# Antibody recognition of a Bacteroidales DUF4369 domain-containing protein

Target sequence: MKRFILFLAILSICGSAYSQKITKNEKDAFTGSHVIETSYVTLSDGLTCSIRSVNGIHILLVSFNGGDEIYTMEKNAQFMFLLQNDSIVTLANLEDAVGEYRSLNVGSTYISHFLLKTKYDLSEEQIHELQTHKISNVRFYTTDGYIERKVSEKNAKKLLKLFNLINVSSVES

Starting antibody Fv: VH: QVQLVQSGAEVKKPGASVKVSCKASGYTFTLYDMHWVRQAPGQGLEWMGYINQNNGFKKYNEKFKGKATMTSDTSASTAYMELSSLRSDDTAVYYCARKEFFYPDRTYWGQGTTVTVSS VL: DIVMTQSPSTLSASVGDRVTITCKASQSILGYLAWYQQKPGKAPKLLISDASSLQSGVPSRFSGSGSGTEFTLTISSLQPDDFATYFCQQHYGSSLTFGQGTKLEIK

Every structure and binding effect described here was predicted by computation, not measured. Antibody residues are marked HC (heavy chain) or LC (light chain) and numbered sequentially along each chain; unmarked residues belong to the target.

The site comprised strands and adjoining loops. Met80, Leu82, Ile88 and Val138 formed a hydrophobic patch beside Arg139, while Tyr146, Arg149 and the acidic loops bearing Asp45, Asp68 and Asp144 offered polar partners.

## Leucine in place of HC Phe102, lysine in place of LC Tyr32

The predicted effect was strongly negative. HC Phe102 had covered the hydrophobic patch, and LC Tyr32 had hydrogen-bonded to Ser44 and the Asp45 backbone while resting against Arg149. The variant could not be placed reliably. Leucine may have covered too little surface, or lysine may have been repelled by Arg149.

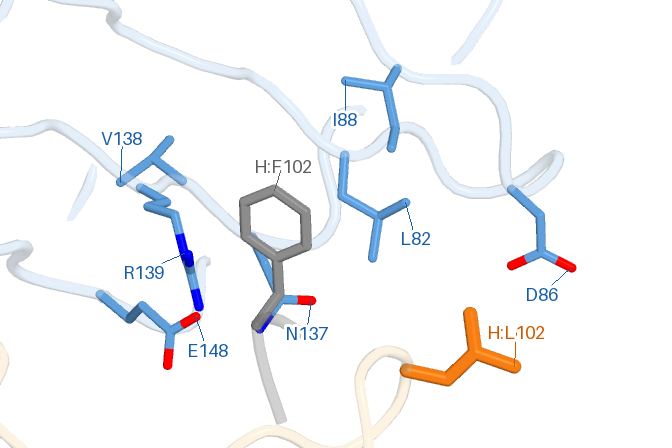
Leucine in place of HC Phe102, overlaid on the parent pose near Leu82, Ile88 and Arg139, with the old side chain gray, the new one orange and target residues blue. Only one of the repeated predictions is pictured each time, with dashes for its possible hydrogen bonds; the description keeps to bonds found in a majority of the models.

## Arginine in place of LC Gly93, asparagine in place of LC Ser94

The calculation heavily disfavored this pair. LC Gly93 had grazed Tyr71 and Ile147, and LC Ser94 had hydrogen-bonded to the Asp144 backbone. No dependable complex emerged, perhaps because larger side chains lacked room so close to the target.

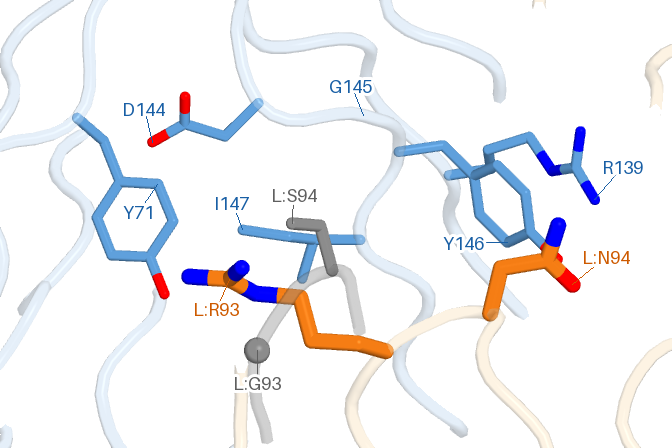
Arginine in place of LC Gly93 and asparagine in place of LC Ser94, overlaid on the parent pose near Tyr71, Asp144 and Ile147.

## Aspartate in place of HC Asn52, isoleucine in place of HC Phe101

Predicted affinity was higher, and this variant became the parent sequence. HC Asn52 had made no lasting contact, whereas aspartate formed a salt bridge with Arg139 and a hydrogen bond to Tyr141. Isoleucine lay against Arg139 as phenylalanine had. Elsewhere, HC Lys99 paired with Glu148, although HC Asp33 also approached that acid. Charge pairing plausibly helped, but neither mutation was tested alone.

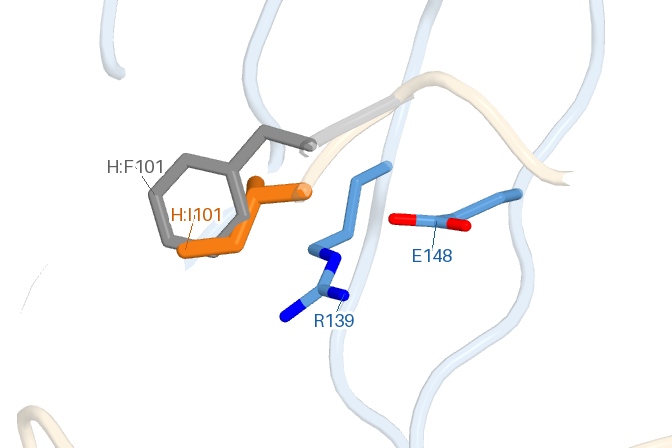
Isoleucine in place of HC Phe101, with Arg139 and Glu148.

## Phenylalanine in place of LC Tyr32, glycine in place of LC Ser94

This variant badly underperformed in silico. Both mutations removed hydroxyls, from residues that had hydrogen-bonded to Ser44 and the Asp45 backbone (LC Tyr32) and to Asp144 (LC Ser94). Those bonds may have mattered, though the modelled complex was too uncertain to show it.

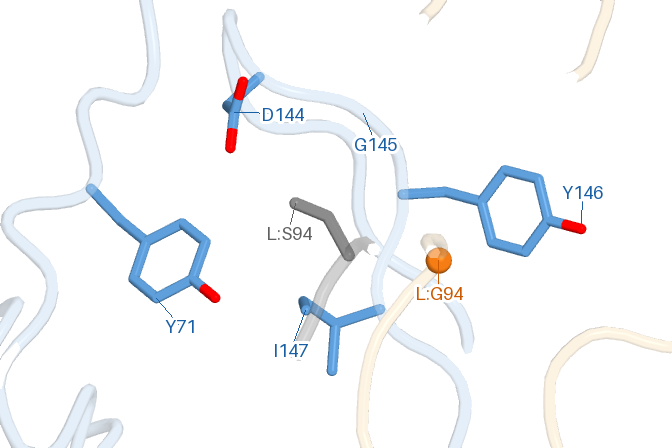
Glycine in place of LC Ser94, overlaid on the parent pose near Tyr71 and Asp144.

## Arginine in place of HC Tyr103

The calculation favored this mutation, and it was carried forward. Tyrosine had leaned on Leu82 and Asn137; arginine instead formed a salt bridge with Asp86. The antibody shifted, and HC Asp33 and HC His35 lost their hydrogen bonds to Tyr146. Reaching the acid beside the hydrophobic patch apparently outweighed those losses.

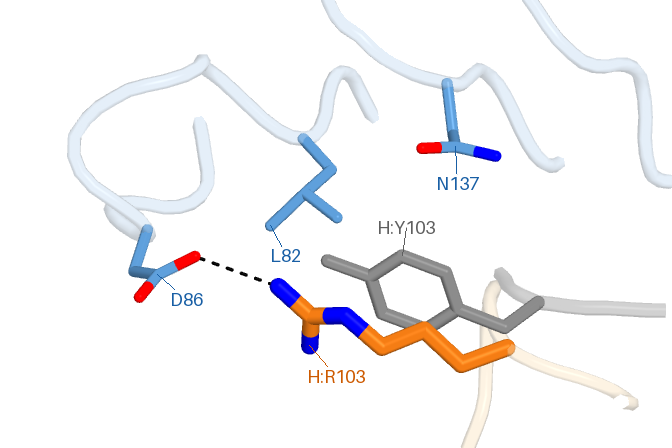
Arginine in place of HC Tyr103, with Leu82, Asp86 and Asn137.

## Tyrosine in place of HC Lys99

Predicted affinity was much lower. Lysine had formed a salt bridge with Glu148 despite lying near the positive Arg139, and the variant had no reliable binding geometry. This particular parent sequence may have depended on that bridge or accommodated the ring poorly.

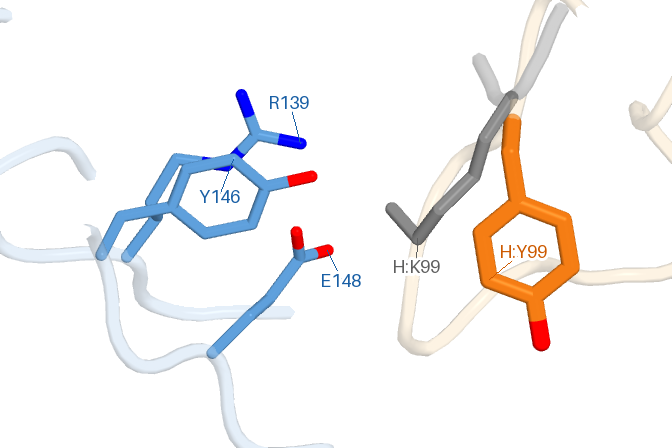
Tyrosine in place of HC Lys99, with Arg139, Tyr146 and Glu148.

## Histidine in place of HC Phe57, tyrosine in place of HC Lys99

Together these had a large negative predicted effect. HC Phe57 had rested on Thr143 and Gly145, and the new contacts could not be established. Because the tyrosine mutation was already damaging alone, the contribution of histidine remained unknown.

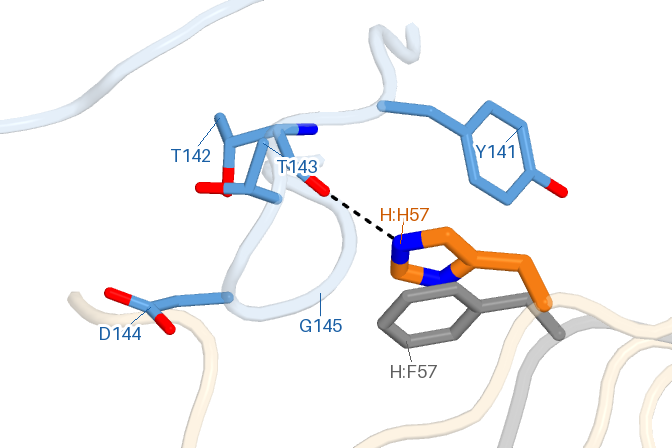
Histidine in place of HC Phe57, with the target segment from Tyr141 to Gly145.

## Glycine in place of HC Asn54

The variant underperformed by a wide margin in silico. Asparagine had only brushed Gln78, glycine made no persistent contact, and other residues gained hydrogen bonds. The contacts did not explain the result; added loop flexibility was one possibility.

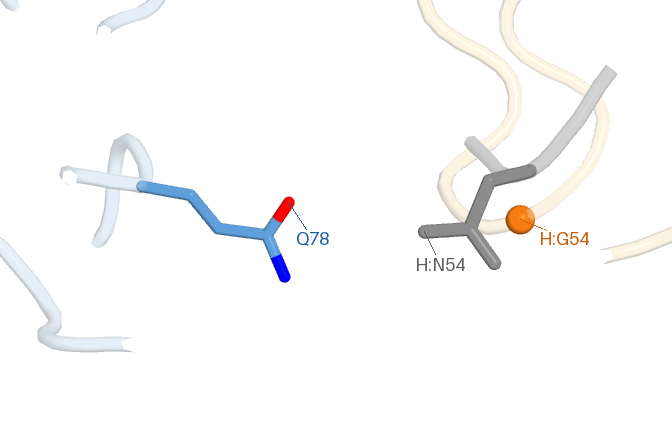
Glycine in place of HC Asn54, with Gln78.

## Glutamine in place of HC Phe57, histidine in place of LC Leu96

The predicted effect was positive, and both mutations entered the parent sequence. Glutamine stayed against Gly145 and added a hydrogen bond to the Thr142 backbone, which a phenyl ring could not supply. Histidine packed against Tyr146, which leucine had scarcely reached, and HC Asp33 and HC His35 regained contact with that ring. These gains seemingly offset losses that included a salt bridge between LC Asp50 and Lys150, although the credit could not be divided.

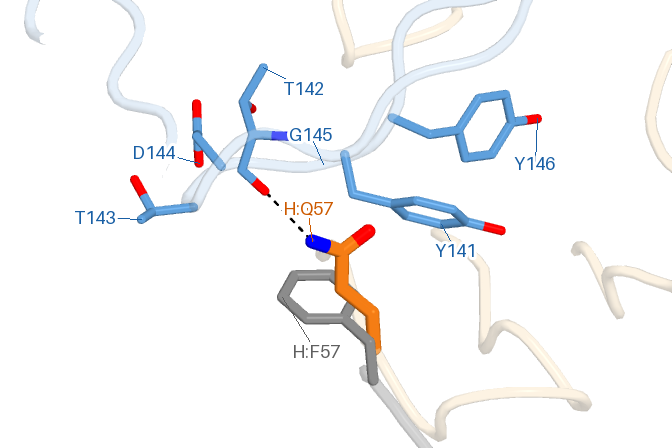
Glutamine in place of HC Phe57, with Thr142, Gly145 and Tyr146.

## Histidine in place of HC Lys59, tryptophan in place of LC His96

This combination was disfavored by the calculation. HC His59 hydrogen-bonded to the Gly145 backbone but gave up lysine's salt bridge with Asp144. Tryptophan, despite its size, made only glancing contact with Tyr146, and HC Gln57 lost its hold on the loop. Either the missing charge or the added bulk could have been responsible.

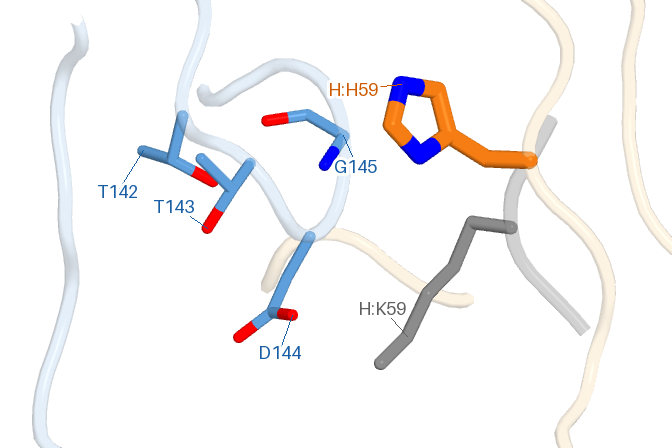
Histidine in place of HC Lys59, with Asp144 and Gly145.

## Aspartate in place of LC Tyr32, isoleucine in place of LC His96

The pair gave lower predicted affinity. Aspartate traded tyrosine's hydrogen bonds and packing for a salt bridge with Lys150. Isoleucine lost touch with Tyr146, and heavy-chain contacts to that residue also fell away. The new ion pair was apparently insufficient compensation.

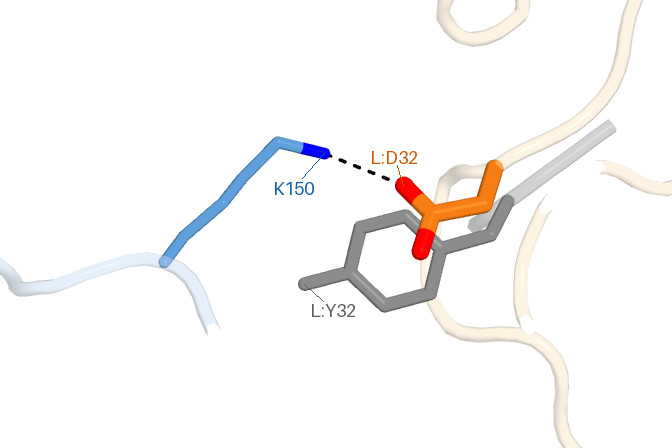
Aspartate in place of LC Tyr32 near Lys150, with the parent overlaid on the variant's pose.

## Valine in place of HC Thr107, threonine in place of LC Ser52

The predicted effect was roughly neutral, and the parent sequence was retained. Neither position engaged the target steadily before or after, which probably accounted for the tolerance.

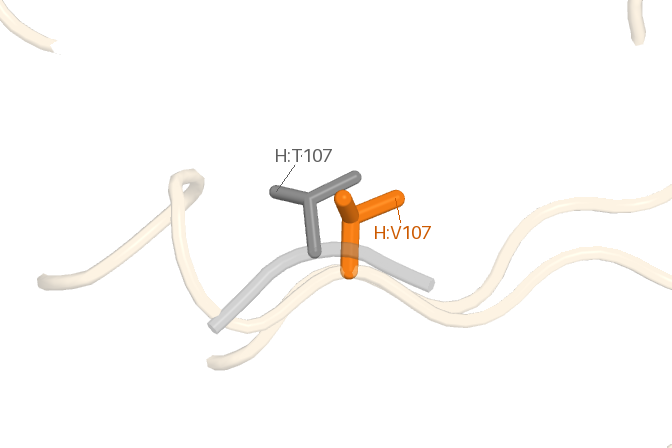
Valine in place of HC Thr107, with no target residue close enough to draw.

## Valine in place of HC Glu100

This mutation underperformed the parent sequence in silico. Neither side chain held a stable target contact. Elsewhere, LC Gln27 lost its bond to Asp68 and LC Tyr32 its bond to Ser44, but so had they in the preceding neutral variant, leaving the decline unexplained.

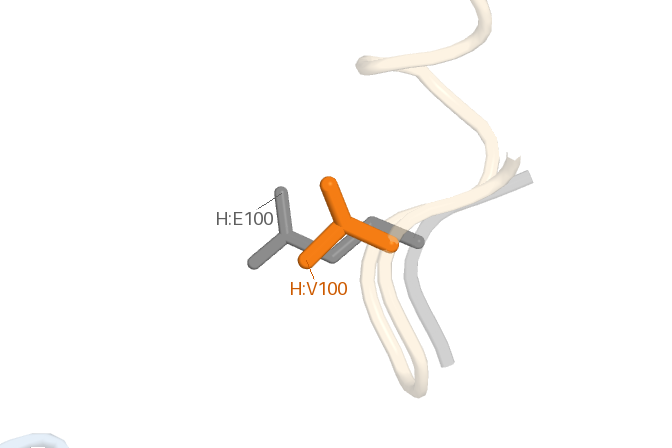
Valine in place of HC Glu100, with no target residue close enough to draw.

## Tyrosine in place of HC Lys99, alongside HC Gln57 and LC His96

Predicted affinity was essentially unchanged, and the mutation was not kept. The Glu148 salt bridge disappeared, and tyrosine found no steady partner. The same mutation had been very costly before HC Gln57 and LC His96 arrived, suggesting that their presence made the bridge dispensable.

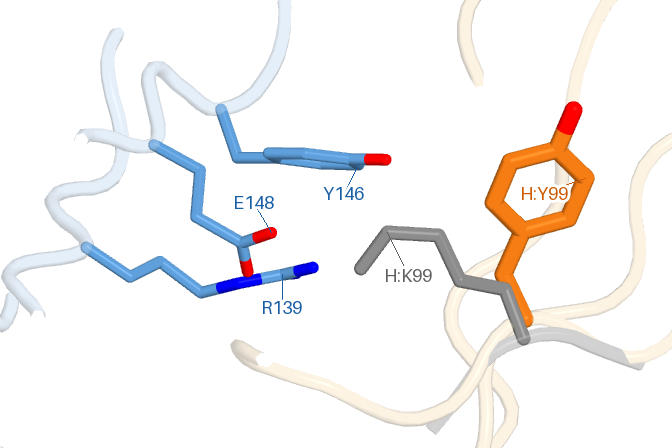
Tyrosine in place of HC Lys99, with Arg139, Tyr146 and Glu148.

## The resulting design

The best design far outperformed the starting antibody in silico. It carried HC Asp52, HC Gln57, HC Ile101, HC Arg103 and LC His96.

Its sequence: VH: QVQLVQSGAEVKKPGASVKVSCKASGYTFTLYDMHWVRQAPGQGLEWMGYIDQNNGQKKYNEKFKGKATMTSDTSASTAYMELSSLRSDDTAVYYCARKEIFRPDRTYWGQGTTVTVSS VL: DIVMTQSPSTLSASVGDRVTITCKASQSILGYLAWYQQKPGKAPKLLISDASSLQSGVPSRFSGSGSGTEFTLTISSLQPDDFATYFCQQHYGSSHTFGQGTKLEIK

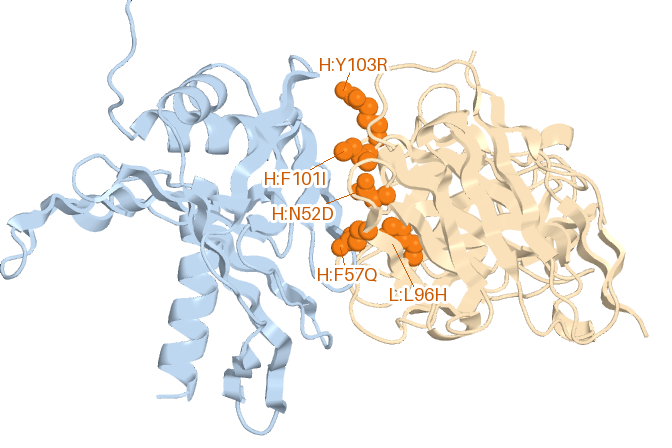
The whole complex, with the target pale blue, the antibody pale orange and side chains differing from the start as orange spheres.

## What the target asked of a binder

The predictions favored a hydrophobic anchor supported by complementary charges. HC Phe102 covered the patch around Leu82, while an acid at HC 52 met Arg139, and bases at HC 103 and HC 59 met Asp86 and Asp144. Tyr146 was enclosed by HC Asp33, HC His35, HC Tyr50 and LC His96, with a glutamine at HC 57 bonding to nearby backbone. LC Tyr32, LC Tyr92 and LC Ser94 supplied hydrogen bonds to the target's loops.

The calculation disfavored variants that replaced the phenylalanine anchor, removed the hydroxyls at LC 32 and LC 94, enlarged LC 93 and LC 94, or exchanged LC His96, although all that evidence came from paired mutations. Glycine at HC 54 and valine at HC 100 were disfavored individually despite little direct contact, and tyrosine at HC 99 was tolerated only after the interface had changed around it.